A binding site made of exposed strands and loops poses a double chemical problem: its greasy side chains need covering, while any backbone groups and charges taken out of water need new partners. Here that site belongs to the sporulation protein YabP from a Bacillota bacterium, and the binder is a nanobody. Every structure described, and every gain, loss or tie, is estimated by computation rather than measured.

Target sequence: MKGVLLLDDKKVAGNKHEVVLLNRERLTVDGIINVESFDEHEAILETEAGVLEIRGRQLHVKELNVDVGSLIIEGFIQSLEYTAEPGSKRKGLFGRLLK

Starting nanobody: QVQLQESGGGLVQAGGSLRLSCAASGSIISGYNMGWYRQAPGKQRELVAHSNSNGVTIYADSVKGRFTISRDNAKNTVYLQMNSLKPEDTAVYYCNANGFRLGRPNAAYWGQGTQVTVSS

Here is the predicted structure of the unmutated complex.
Amino acid sequence: MKGVLLLDDKKVAGNKHEVVLLNRERLTVDGIINVESFDEHEAILETEAGVLEIRGRQLHVKELNVDVGSLIIEGFIQSLEYTAEPGSKRKGLFGRLLK
Amino acid sequence: QVQLQESGGGLVQAGGSLRLSCAASGSIISGYNMGWYRQAPGKQRELVAHSNSNGVTIYADSVKGRFTISRDNAKNTVYLQMNSLKPEDTAVYYCNANGFRLGRPNAAYWGQGTQVTVSS
């Protein structure tokens, strides 16, 4: 009976984060809080599930939907890595990346 | 609550320039991600330019190198400088402010739009 939902922060909607990678050429990401940086080789996204670092070549934004917090990136995707937990900032790495 | 008002649209010849303005009230834009979107008749609204609160900018491929988004925090205003305009840039241009993550009380705010028409 009480097995319906077990959630850490008791939120039902708006905490979802999905990543869909098609042929390593098209990446769809939702649950985006902020775009920390973006260029043709790297994207760093603050997401509901943590900070996501995407590396590749010829990366560009096909779509950014601010109403739902979703992003479509096209290019050649080499790696995806979560580099910080949800709610954390990459303070040390952020300082190095900006300097 | 943020209110947004676009201005600066109009009719311009291909190759020309326009500067759009988006005046914000009700909150300070420095804490918001700001952007410009456009919608042509019969098409879906599409990204033109995005400026997040930390200064990262993103442009649609179709406008990269021709359009520049900028902010003037003292005037609480966001701009879109549009150079080398083409007939396919014809659309209603909307300003957008988004403050926070999904599932939080801050929602996306949209202006009412300004028409840009580029004649050949």

Numbering runs sequentially along each chain, without an antibody scheme. Residues are the binder's unless marked as the target's. Each design is made from, and compared with, the parent sequence, meaning the best one so far.

Initially, CDR2 lies against target strand residues including Val35 and Phe38, framework Tyr37 and Trp110 touch target Val66, and CDR3 reaches target Ile33 and Glu48.

Problem. What happens when Arg104, in CDR3, is swapped to Gly?

Solution. Predicted affinity rises. The arginine has no steady partner, and the glycine only grazes target Asp67, while Asn33 loses its hydrogen bond to target Asn34. These contacts do not explain the gain, though glycine may let the loop settle more easily. The swap is kept.

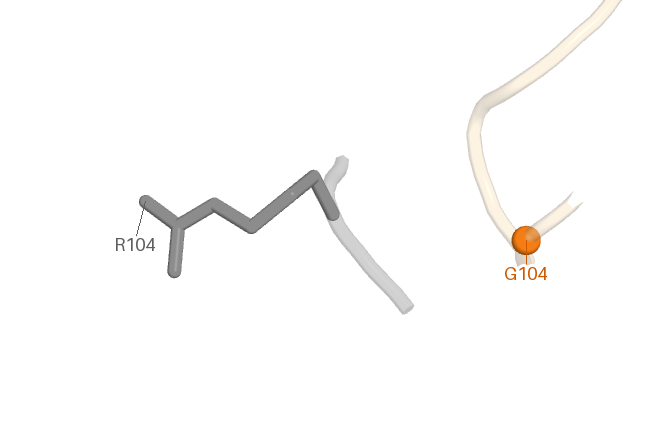
Arg104 to Gly, with the old side chain gray and the new residue orange; target residues, blue in these close-ups, are too distant to appear. Each close-up shows one of several predicted models, with close polar atoms joined by dashes; a bond that most other predictions lack is treated as absent in the text.

Problem. How does a design fare with Asn52 to Leu in CDR2 and Arg101 to Leu in CDR3?

Solution. It is a far poorer predicted binder. In the parent, Asn52 hydrogen-bonds to target Asn34 and the backbone of target Val35, while Arg101 rests on target Ile33 and forms a salt bridge with target Glu48. Leucine side chains can supply neither hydrogen bonds nor charge. No reliable pose emerges, and the blame cannot be divided between the swaps.

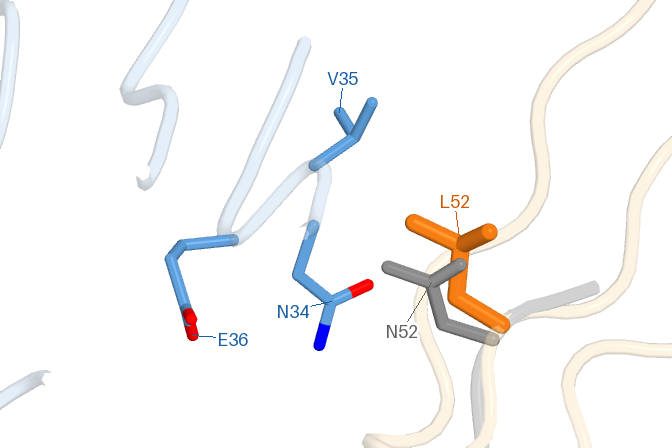
Asn52 to Leu, overlaid on the parent's pose beside target Asn34, Val35 and Glu36.

Problem. What follows from Gly103 to Val in CDR3?

Solution. Predicted affinity falls. Glycine makes a backbone-to-backbone hydrogen bond with target Val66. Valine gives this up and leans on target Val68 and Gly69, while Asn33 regains its bond to target Asn34. A branched side chain probably hinders the close approach that backbone pairing needs.

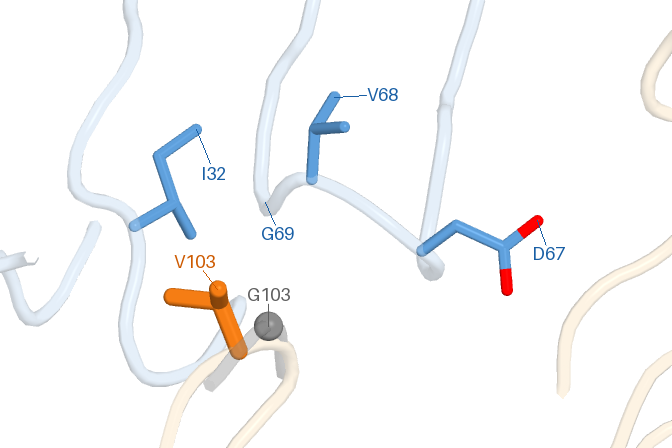
Gly103 to Val near target Ile32, Asp67, Val68 and Gly69.

Problem. Asn96 stands at the base of CDR3. What does swapping it to Gly do?

Solution. Predicted affinity drops sharply, and the complex has no trustworthy pose. The asparagine only brushes target Val66, so lost contact seems too small a cause. Glycine may leave a cavity or loosen the foot of the loop.

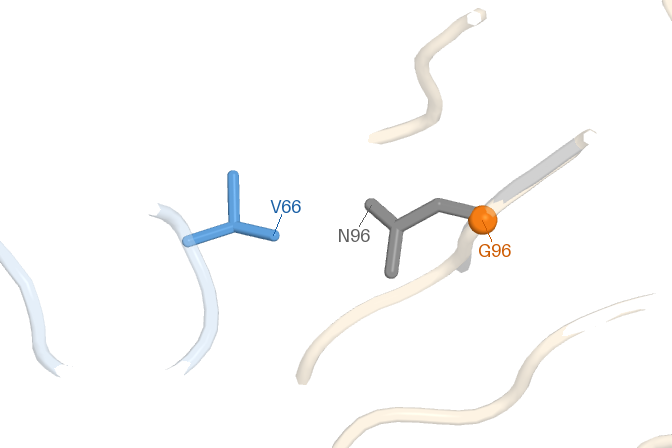
Asn96 to Gly, overlaid on the parent's pose beside target Val66.

Problem. How does Asn96 to Val perform together with Leu102 to Ile, also in CDR3?

Solution. This design is a better predicted binder. Val96 presses against target Val66, a nonpolar match where asparagine hardly reached. Like the leucine, Ile102 touches target Ile32 and Val66 and pairs its backbone with target Ile33, but it trades packing on Ile33 for target Gly69. A snugger hydrophobic fit is plausible, although neither swap can be credited alone. Both enter the parent sequence.

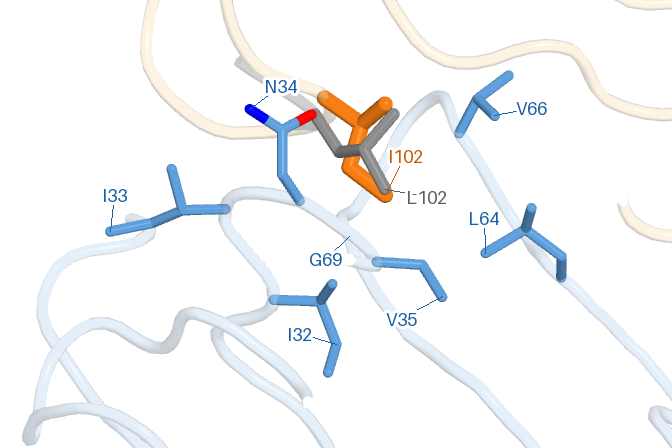
Leu102 to Ile among target Ile32, Ile33, Val66 and Gly69.

Problem. What is the effect of Pro105 to Ser in CDR3?

Solution. Predicted affinity is essentially unchanged. Neither residue holds a steady contact with the target, and Ile102's loss of contact with target Gly69 has little apparent cost. The parent retains proline.

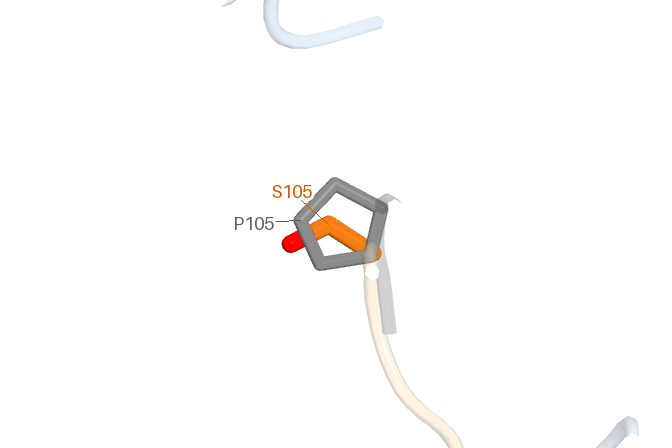
Pro105 to Ser, with no target residue near enough to draw.

Problem. What if Pro105 to Ser is combined with Ile102 to Arg?

Solution. The pair makes a poorer predicted binder. Arg102 touches target Ile33 and forms a salt bridge with target Glu46, but abandons isoleucine's hydrophobic contacts and backbone bond. Although Asn98 gains packing on target Val66, Gly103 loses its bond there and Arg101 slips off target Ile33. Ser105 still touches nothing and was neutral alone, so arginine is the likely cause.

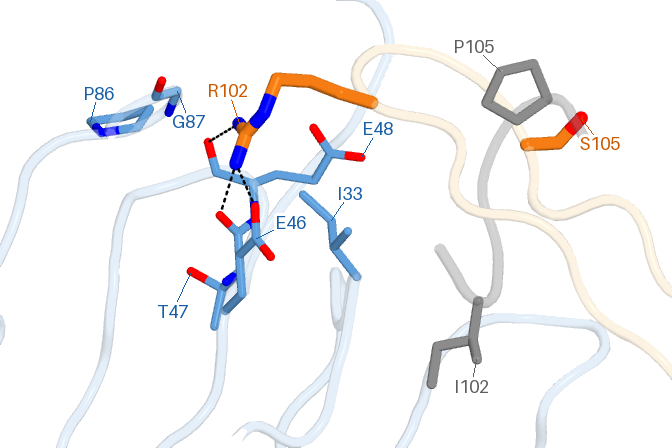
Ile102 to Arg and Pro105 to Ser, with target Ile33, Glu46, Thr47 and Glu48.

Problem. Ile102 to Val removes a single carbon. How does the design respond?

Solution. Its predicted affinity declines. Valine keeps none of isoleucine's steady contacts, Arg101 leaves target Ile33, and Gly103 loses its backbone bond to target Val66. Valine seems too short to seat this stretch of loop, as leucine and isoleucine both do.

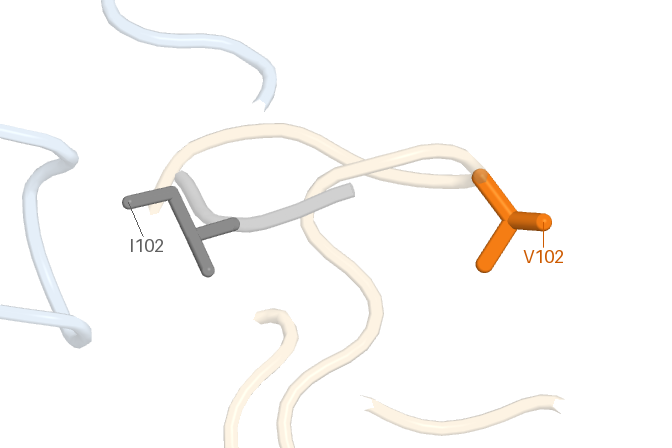
Ile102 to Val, with no target residue within drawing distance.

Problem. What comes of two CDR3 swaps, Phe100 to His and Gly103 to Tyr?

Solution. The result is a poorer predicted binder. Phe100's backbone hydrogen bond to target Asn34 gives way to a glancing touch. Tyr103 forfeits glycine's backbone bond and covers target Ile32, Val66 and Gly69, while Ile102 loses the latter two. The ring may be crowding its neighbor out, which echoes valine's cost at 103, though the swaps are not separated here.

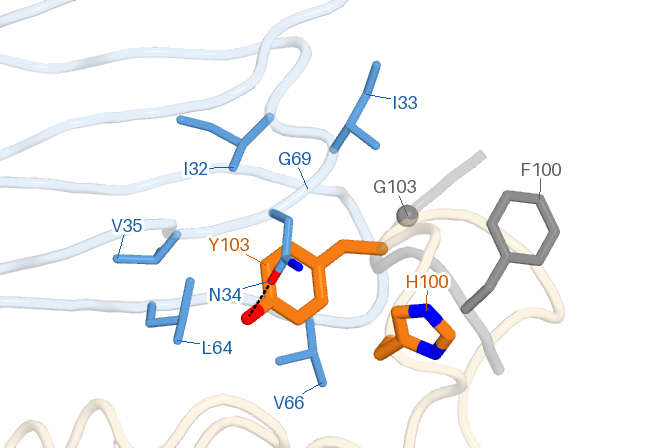
Gly103 to Tyr and Phe100 to His, with target Ile32, Asn34, Val66 and Gly69.

Problem. How does Asn98 to Met, in CDR3, compare with the parent?

Solution. Predicted affinity goes down. Asparagine hydrogen-bonds to the backbone of target Val66, whereas methionine merely lies against that residue. Val96 loses its own contact there, and Ile102 exchanges target Ile32 and Gly69 for target Asn34. A small polar group appears to suit this spot better than greasy bulk.

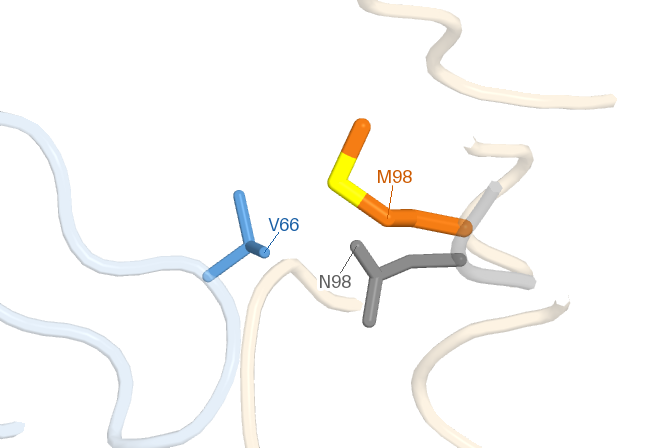
Asn98 to Met beside target Val66.

Problem. What does Arg101 to Gly do?

Solution. Predicted affinity falls steeply. The salt bridge to target Glu48 disappears, glycine only skims target Ile33 and Arg90, and the pose shifts. Ile102 also loses its backbone bond and its hold on target Ile32 and Val66. Arginine, with a charged tip on a long nonpolar stem, probably anchors the loop.

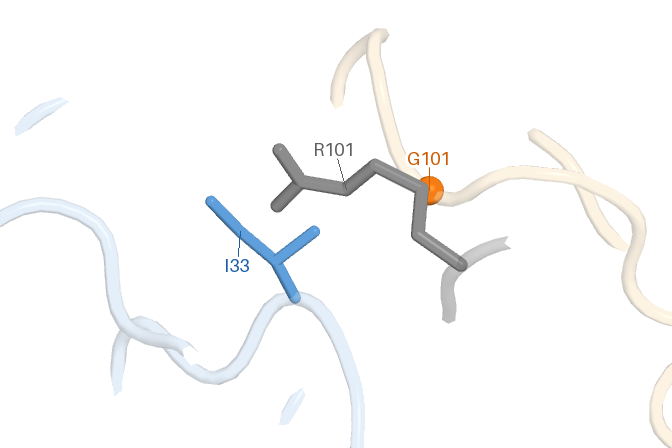
Arg101 to Gly near target Ile33.

Problem. Over in CDR2, what results from Ile58 to Phe?

Solution. The design is a poorer predicted binder. Both residues touch target Val35 and Val61, but the ring contacts target Leu64 in place of target Phe38. Asn52 gains a bond to target Asn34, while Ile102 loses target Ile32 and Gly69. This hydrophobic patch may fit a compact branched chain better than a flat ring.

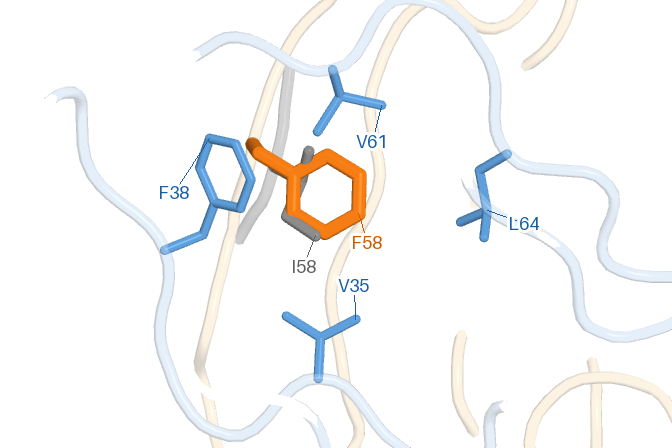
Ile58 to Phe among target Val35, Phe38, Val61 and Leu64.

Problem. What changes with Ala108 to Ser, late in CDR3?

Solution. Predicted affinity climbs. Alanine scarcely reaches target Val66 and Asp67, whereas serine hydrogen-bonds to Asp67, and Asn98 gains packing on Val66. The hydroxyl likely gives the acidic residue a partner with little added bulk. Ser108 is carried forward.

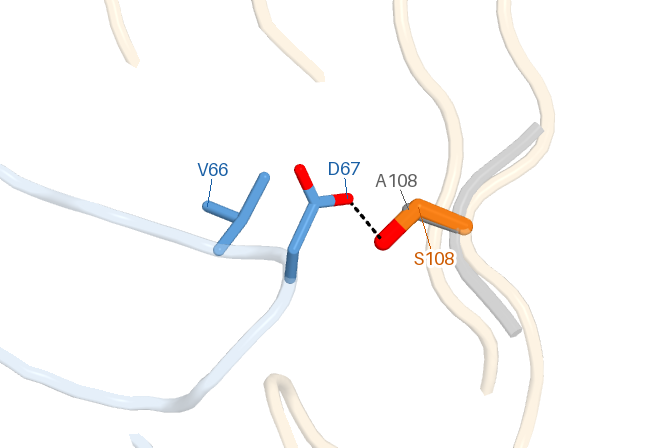
Ala108 to Ser beside target Val66 and Asp67.

Problem. How does Ile102 to Arg fare on its own in this parent?

Solution. It gives a much poorer predicted binder. Arginine touches target Ile33, forms a salt bridge with target Glu46 and bonds to the backbone of target Thr47, but leaves target Ile32, Val66 and Gly69 and loses the backbone pairing. The pose moves, separating Ile58 from target Phe38, Phe100 from target Asn34 and Arg101 from target Ile33. The new polar contacts apparently cannot replace a hydrophobic anchor.

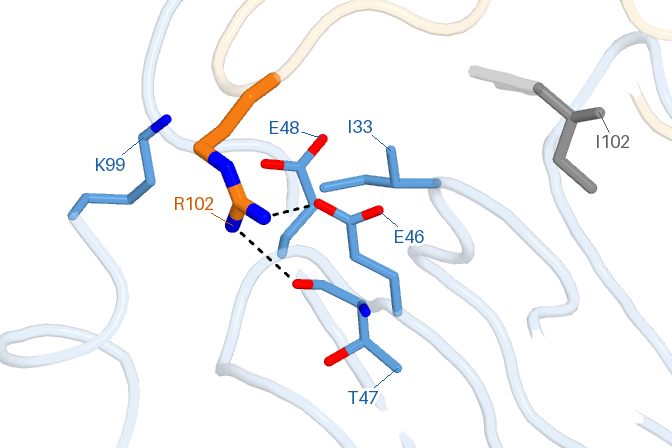
Ile102 to Arg with target Ile33, Glu46, Thr47 and Glu48.

Problem. What happens with Asn33 to His in CDR1 plus Phe100 to His?

Solution. Predicted affinity rises. His33 lies against target Asn34, where asparagine made a hydrogen bond, and Asn52 picks up a bond to that same residue. His100 loses phenylalanine's backbone bond and has no steady partner. The rearrangement around target Asn34 may help, but the contacts do not settle which swap matters. Both are kept.

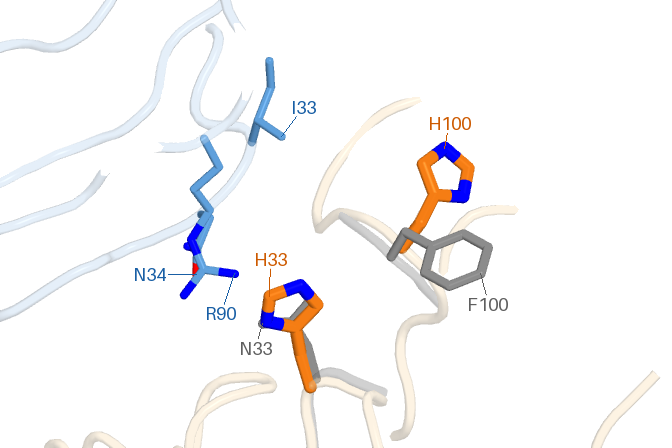
Asn33 to His and Phe100 to His, with target Ile33, Asn34 and Arg90.

Problem. What is the outcome of Asn98 to Leu with Arg101 to Tyr?

Solution. Predicted affinity falls a long way, and no dependable pose is found. Leucine cannot reproduce Asn98's hydrogen bond to the backbone of target Val66, nor tyrosine the salt bridge to target Glu48. Earlier single swaps at each position were costly, so both may contribute.

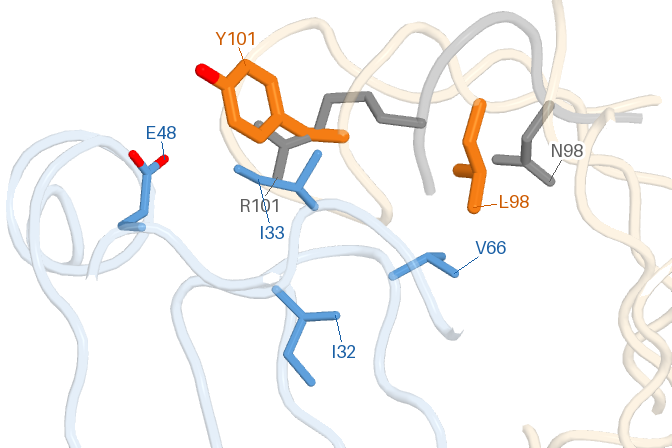
Arg101 to Tyr and Asn98 to Leu, overlaid on the parent's pose with target Ile32, Ile33, Glu48 and Val66.

The best design overall carries Asn33 to His, Asn96 to Val, Phe100 to His, Leu102 to Ile, Arg104 to Gly and Ala108 to Ser. It is a far better predicted binder than the start, with a confidently modelled interface.

Final nanobody: QVQLQESGGGLVQAGGSLRLSCAASGSIISGYHMGWYRQAPGKQRELVAHSNSNGVTIYADSVKGRFTISRDNAKNTVYLQMNSLKPEDTAVYYCVANGHRIGGPNASYWGQGTQVTVSS

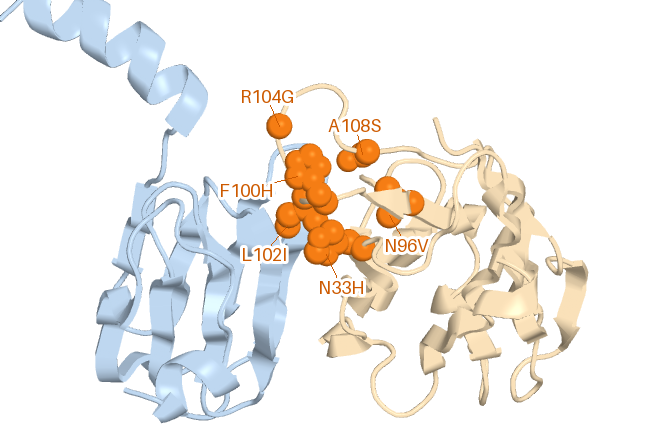
The final complex, with the target pale blue, the binder pale orange and side chains that differ from the start as orange spheres.

For this target, the predictions favor hydrophobic cover bordered by well-placed polar groups. Target Val66 is the hub, met by Tyr37, Val96, Asn98 and Ile102, with a backbone bond from Gly103. Position 102 suits a nonpolar chain of isoleucine's size, 101 an arginine reaching target Glu48, and 98 and 108 small hydrogen-bonding side chains. Along the strands, the models favor branched Ile58 against target Val35, Phe38 and Val61, and retain Asn52 and His33 beside target Asn34. Positions 104 and 105 contribute little direct contact. The predictions argue against glycine at 96, greasy bulk at 98, losing the charge at 101, shortening or charging 102, adding a bulky side chain at 103 and placing phenylalanine at 58, even when such swaps bring new contacts.